The target was a type II toxin-antitoxin system PemK/MazF family toxin.

Target sequence: MVAPKQGDIIRIDAEPHAGREEGGHNPQSGNIQRPAIVISNNAYNQKTGLVICMPLTHDLKKDNRGLYYRLPDISSGLSGSVVTFQMPNYDFSGRNGKIVGHVSDKDLDNLLSKAYQILDKR

Starting nanobody, numbered sequentially rather than by an antibody scheme: QVQLQESGGGLVQAGGSLRLSCAASGSNIKHYEVGWYRQAPGKQREFVAISLVGETNYAGSVKGRFTISRDNAKNTVYLQMNSLEPEDTAVYYCNVRTMFSEYWGQGTQVTVSA

Co-folded model of the target and the binder:
Amino acid sequence: MVAPKQGDIIRIDAEPHAGREEGGHNPQSGNIQRPAIVISNNAYNQKTGLVICMPLTHDLKKDNRGLYYRLPDISSGLSGSVVTFQMPNYDFSGRNGKIVGHVSDKDLDNLLSKAYQILDKR
Amino acid sequence: QVQLQESGGGLVQAGGSLRLSCAASGSNIKHYEVGWYRQAPGKQREFVAISLVGETNYAGSVKGRFTISRDNAKNTVYLQMNSLEPEDTAVYYCNVRTMFSEYWGQGTQVTVSA
Repeated sequence: MVAPKQGDIIRIDAEPHAGREEGGHNPQSGNIQRPAIVISNNAYNQKTGLVICMPLTHDLKKDNRGLYYRLPDISSGLSGSVVTFQMPNYDFSGRNGKIVGHVSDKDLDNLLSKAYQILDKR
Repeated sequence: QVQLQESGGGLVQAGGSLRLSCAASGSNIKHYEVGWYRQAPGKQREFVAISLVGETNYAGSVKGRFTISRDNAKNTVYLQMNSLEPEDTAVYYCNVRTMFSEYWGQGTQVTVSA
């Protein structure tokens, strides 16, 4: 089994979810897998079988503070905005995770900076 | 809550150099957008330089003459200003932007005499 790497773009079962959480429920098509960016490091992913990831959404919102980080088109055809203020912890295989791409180093650095801003002391 | 204190402003002859400093306290600025803006009398505050994660950008009027840098160990942002012109005369402000807030210093006066 191949664990995802930091910066991988994955699709993963995000149901059940609550409230403002990004999920995989579509009223027209039923449950779908949510695209997300893996931000947890390779050693964590491999040792635990878990990922910490940021969901990707196509719902573009006005955002002057960078809460939604715009990803350019990628080779897998996925695009959208990364919801940088959500970092669910998922069992990758238990949620039927699939690796579908990888972000640039520049984009990964920016996403990790967002994570640090959330976790920054005080 | 980030507090910002600028220093290094003053009077300088055209062609000279100054280095502005912005000491940050209250939070680590390593992962934040940091920048410099300026405001001349009677004008709107304008962008000068910004340091993003992994890149920097400059206003066209200062590119090649000004350099933004930071020393994360000292939690400090710098603006090195070379080849100063009278048109660079302004109050210079340090700016820190986070996902949740934006912070400004009190400003430091730079005056460039002909």

All structures and binding outcomes here were predicted by computation, and none was checked by experiment.

The first mutant, S27T in CDR1 with F100Y in CDR3, was a poorer predicted binder than the starting design, which remained the template. Binder S27 had hydrogen-bonded to target D120, and F100 had rested against target L67. The mutant could not be placed reliably on the toxin, so neither edit could be singled out.

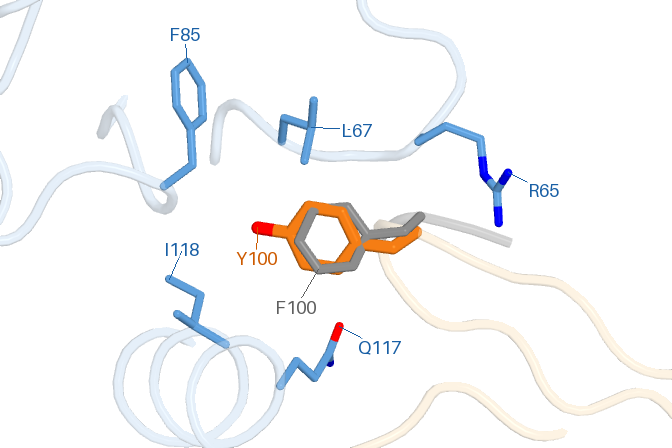
F100Y near target R65, L67, F85, Q117 and I118, with the old side chain in gray, the new one in orange and target residues in blue. Dashes in these pictures mark polar contacts in a single prediction; only those that persist from model to model count as bonds in the text.

K30R in CDR1 and E55D in CDR2 left predicted affinity essentially unchanged and were not kept. Neither side chain at binder position 30 engaged the target steadily. At 55, the shorter aspartate still formed the salt bridge to target K106, suggesting that either acid could serve.

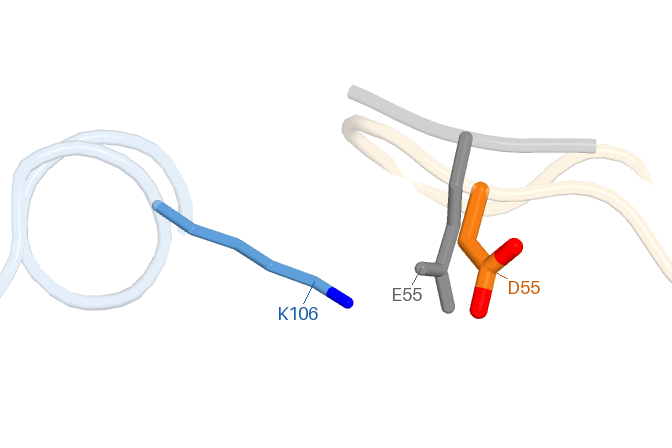
E55D beside target K106.

V53D, in CDR2, was predicted to stabilize the complex. Valine had lain against target D109 and N110, whereas aspartate kept the contact with N110 and formed a salt bridge with K114 on the target helix. That charge pairing was a likely source of the gain, although CDR3 also adjusted: binder R97 and T98 met target R65, while M99 left target T84. This mutant became the template.

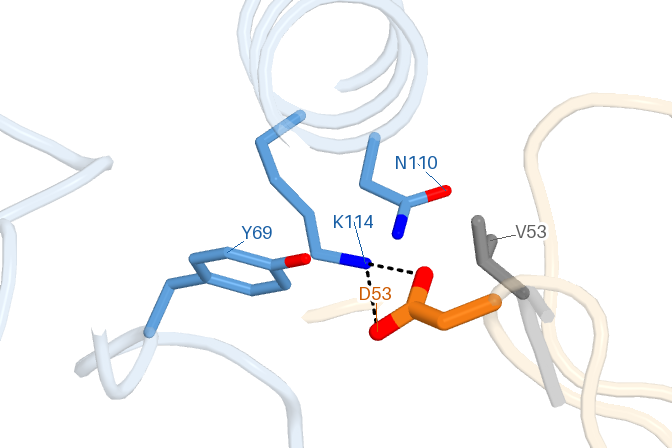
V53D with target Y69, N110 and K114, the old binder superimposed on the new pose.

Predicted affinity was far lower with E55T and F100L. Threonine removed the charge that had paired with target K106, and leucine replaced the ring that had covered target L67 and I118. Either loss could have mattered, but there was no trustworthy model of the bound mutant to tell them apart.

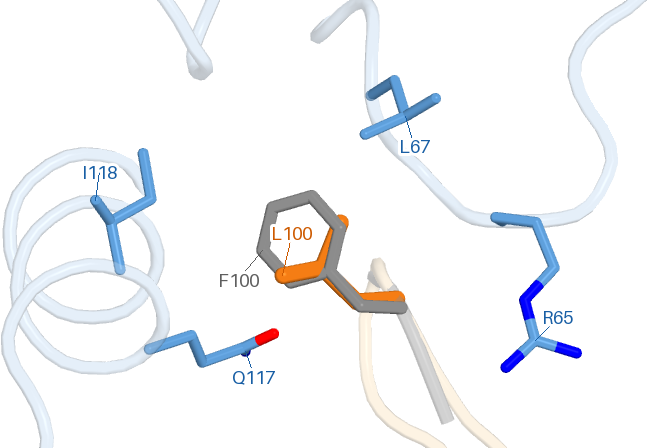
F100L near target R65, L67, Q117 and I118.

Combining S27K with the CDR2 edit L52I gave a better predicted binder. Binder S27 had by then only grazed target Y116 and D120, and the longer lysine reached the backbone of target K121 to make a hydrogen bond. Position 52 went from brushing target K114 to having no steady partner, while binder D53 gained a backbone hydrogen bond with target N110. Lysine looked the likelier contributor, and both edits were carried forward.

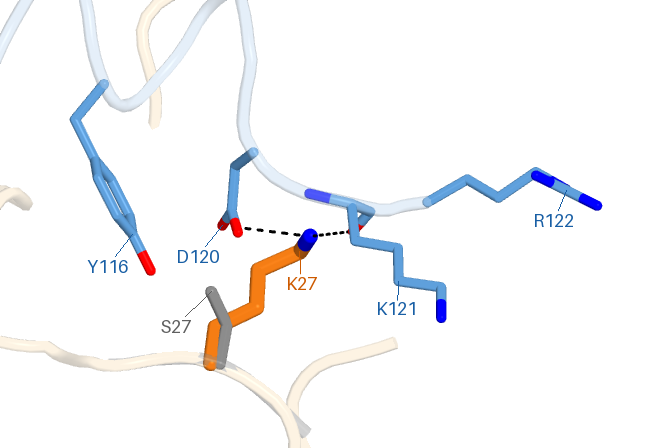
S27K among target Y116, D120, K121 and R122.

With E33G in CDR1 and E102D in CDR3, predicted affinity was higher, and both edits entered the template. Binder E102 had scarcely reached R65 in a target loop, yet the shorter aspartate formed a salt bridge with it, perhaps because its carboxylate was better positioned. Glycine at 33 gave up only a glancing contact with target N64. Elsewhere, binder I52 settled against target R65, D53 shifted its packing from target N110 to Y69, and M99 regained target T84. The gain could not be divided between the edits.

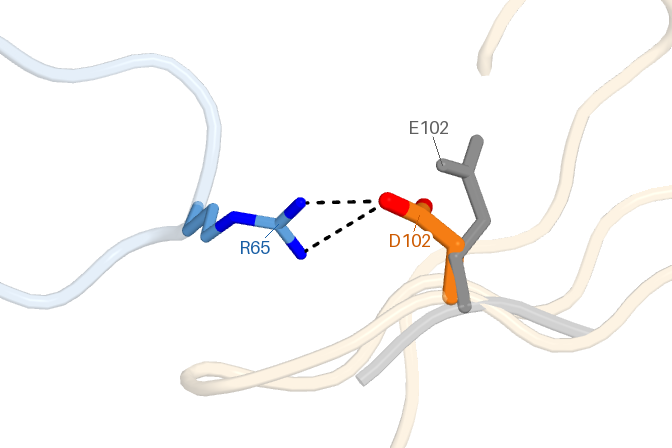
E102D beside target R65.

The CDR3 pair R97E and F100L was predicted to destabilize the complex. Binder R97 had packed against target R65 despite their like charges, but glutamate made no salt bridge in its place and only skimmed that loop. Leucine at 100 lost the ring's hydrophobic contacts with target L67 and I118. Lost packing was a plausible cause, with no new charge pair to compensate.

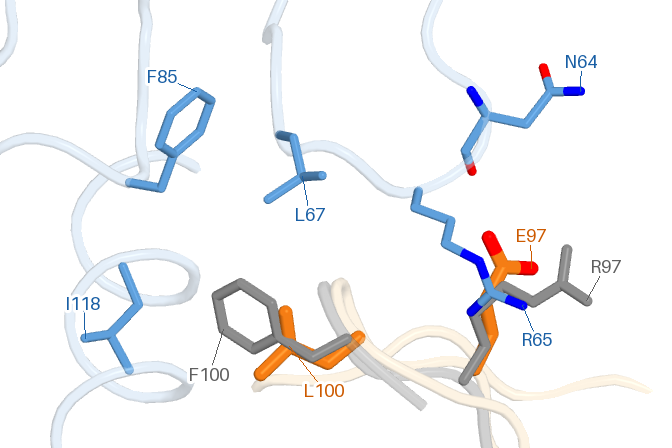
R97E and F100L with target N64, R65, L67, F85 and I118.

Y32H in CDR1, together with D53G, made a far poorer predicted binder. Histidine still lay against target Q117 but lacked the tyrosine's hydrogen bond to target D120. Glycine kept the backbone hydrogen bond with target N110, but had no side chain to offer target Y69 or K114. Stripping polar interactions from two binder loops at once probably explained the size of the drop.

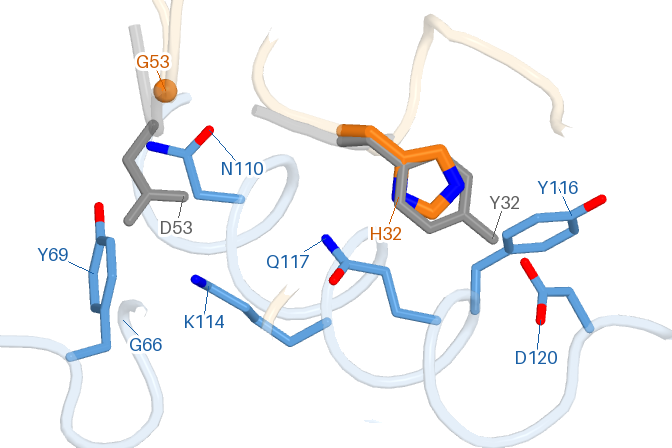
D53G and Y32H with target Y69, N110, K114, Q117 and D120.

Y32R with the CDR2 edit G54A was predicted to destabilize the complex severely. The contacts did not explain this well. Arginine stayed against target Q117 and turned the hydrogen bond with D120 into a salt bridge, while alanine, like glycine, hardly met target K106 and N110. Only the packing of binder I52 on target R65 disappeared. The aromatic ring at 32 or the backbone freedom of glycine at 54 may have mattered.

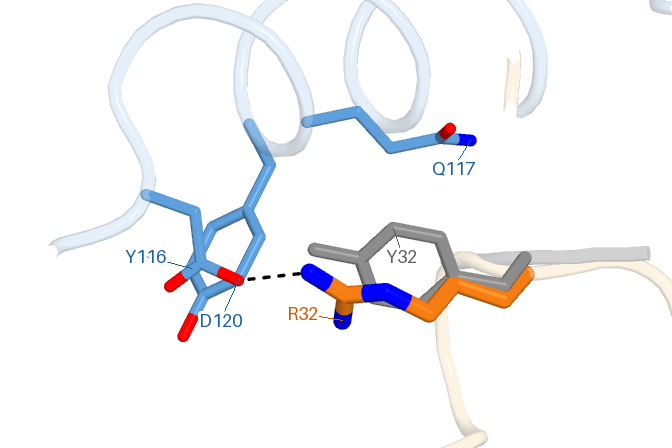
Y32R near target Y116, Q117 and D120.

For H31T in CDR1 combined with D102Y, predicted affinity was much lower. Threonine preserved the packing on target S113 and Y116 and the backbone hydrogen bond with Q117, but lost histidine's hydrogen bond to S113. Tyrosine at 102 gave up the salt bridge to target R65 and found no lasting replacement. Binder K27, Y32 and I52 also lost contacts, so the disturbance spread beyond the edited positions.

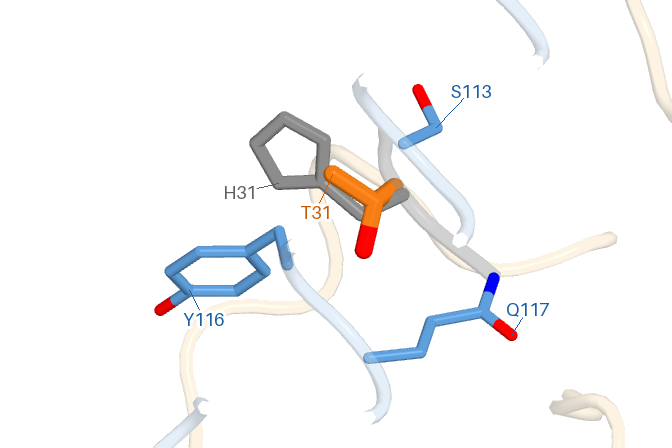
H31T with target S113, Y116 and Q117.

The single reversion K27S gave a poorer predicted binder. In this template, the lysine both paired with target D120 and hydrogen-bonded to the backbone of target K121, whereas serine managed just a hydrogen bond to D120. This isolated a benefit of lysine, presumably from its charge and reach.

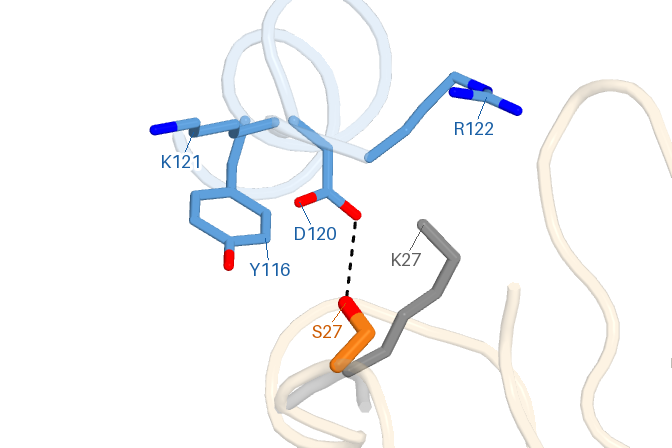
K27S among target Y116, D120, K121 and R122.

D53R alone lowered predicted affinity. Arginine leaned on target N110, but the backbone hydrogen bond there was gone, as were the contact with target Y69 and the salt bridge to K114. A site beside a target lysine appeared to suit an acid better than a long, basic side chain.

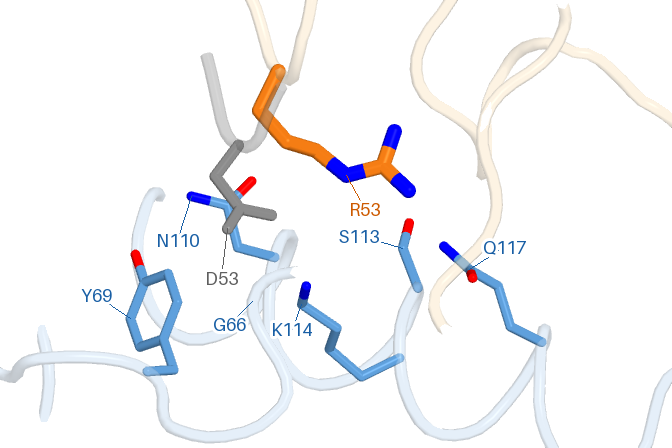
D53R near target Y69, N110, S113 and K114.

R97I made no appreciable difference to predicted affinity, so the template kept its arginine. Isoleucine only brushed target N64 and R65, removing both the packing on R65 and the close approach of two positive charges. Those effects may have cancelled. This tolerance also cast suspicion on F100L in the earlier pairing with R97E, although glutamate could have carried its own cost.

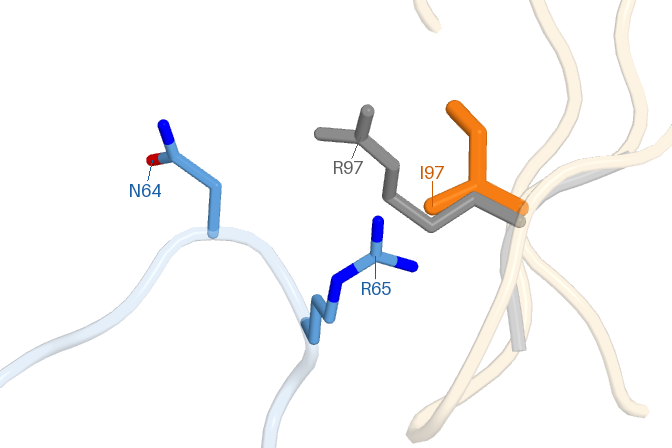
R97I beside target N64 and R65.

Restoring two starting residues through D53V and D102E produced a much poorer predicted binder. Valine returned to target D109 and N110, abandoning Y69 and the salt bridge with K114. Glutamate still paired with target R65, although binder I52 and R97 no longer packed against that arginine. The missing charge at 53 seemed the clearest liability, with looser packing around R65 possibly adding to it.

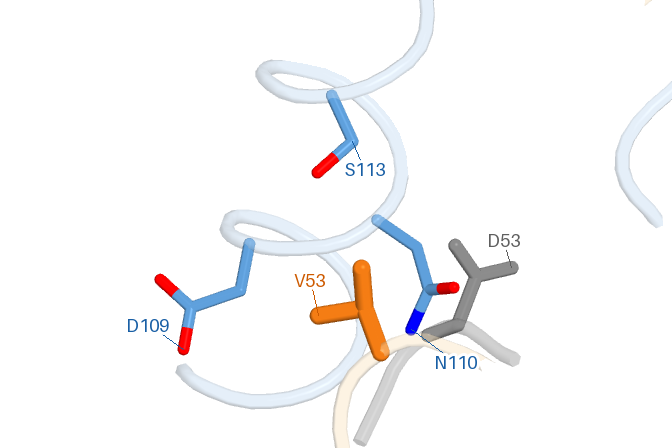
D53V with target D109, N110 and S113, the old binder superimposed on the new pose.

The H31Y mutant was predicted to bind about as well as the template and was not adopted. Tyrosine retained the packing on target S113 and Y116 and the backbone hydrogen bond with Q117, without histidine's hydrogen bond to S113. That bond therefore seemed dispensable, at least with a ring present. By inference, the large drop with H31T and D102Y owed more to the smaller side chain at 31 or the loss of the acid at 102.

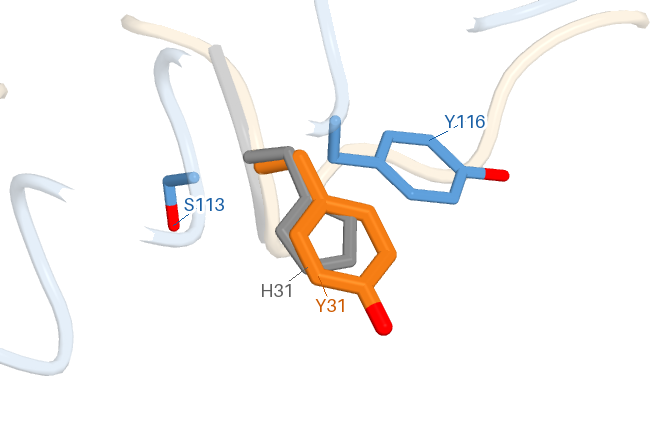
H31Y against target S113 and Y116.

Together, Y32F and R97G were predicted to destabilize the complex. Phenylalanine lay against target Y116 and Q117 but had no hydroxyl to offer D120. Glycine at 97 lost touch with target R65, and binder M99 drew away from target T84 and F85. The missing hydrogen bond, a more flexible CDR3, or both could have been responsible.

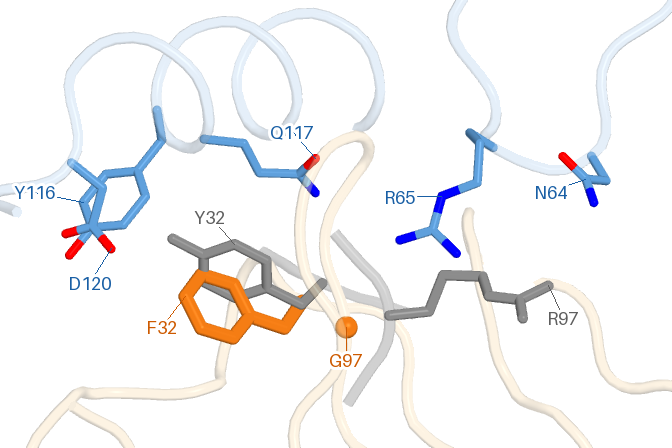
Y32F and R97G with target N64, R65, Y116, Q117 and D120.

Y32W with D53Y lowered predicted affinity sharply. Despite its size, tryptophan made only marginal contact with target Q117 and D120, both of which Y32 had engaged. Tyrosine at 53 lay against target K114 but could not pair with its charge, and binder K27 lost its salt bridge to target D120. Extra aromatic surface apparently did not make up for these specific polar interactions.

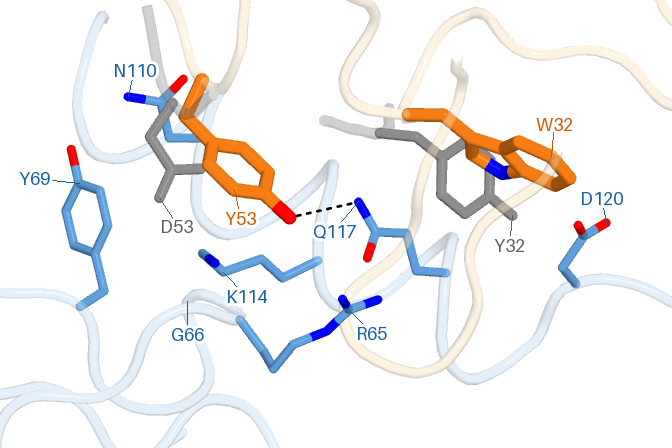
D53Y and Y32W with target Y69, N110, K114, Q117 and D120.

The best design overall was the template carrying S27K, E33G, L52I, V53D and E102D. It was a far better predicted binder than the starting nanobody, and its interface was modelled with confidence.

Final sequence: QVQLQESGGGLVQAGGSLRLSCAASGKNIKHYGVGWYRQAPGKQREFVAISIDGETNYAGSVKGRFTISRDNAKNTVYLQMNSLEPEDTAVYYCNVRTMFSDYWGQGTQVTVSA

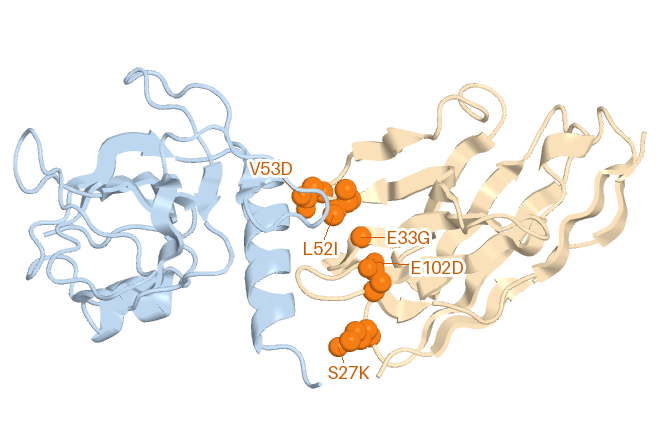
The whole final complex, with the target in pale blue, the binder in pale orange and side chains that differ from the start as orange spheres.

The predictions favored a binder that combined hydrophobic packing with well-placed complementary charges. In CDR3, M99 contacted target L67, T84, F85, K114, Q117 and I118, though it was never edited, and F100 added a ring against L67 and I118. The preferred charges were lysine at binder position 27 for target D120, aspartate at 53 for K114, either acid at 55 for K106, and aspartate at 102 for R65. Single edits directly supported the choices at 27 and 53, while those at 55 and 102 rested on paired edits. In CDR1, histidine or tyrosine suited position 31 against target S113 and Y116, and tyrosine at 32 supplied both a ring for target Q117 and a hydroxyl for D120. Position 97 accepted arginine or isoleucine.

The predictions argued against removing or reversing the charge at 53 and against shortening K27 to serine. Every mutant that replaced Y32, G54 or F100, or removed the acid at 55 or 102, also had lower predicted affinity, although each carried a second edit that may have shared the blame.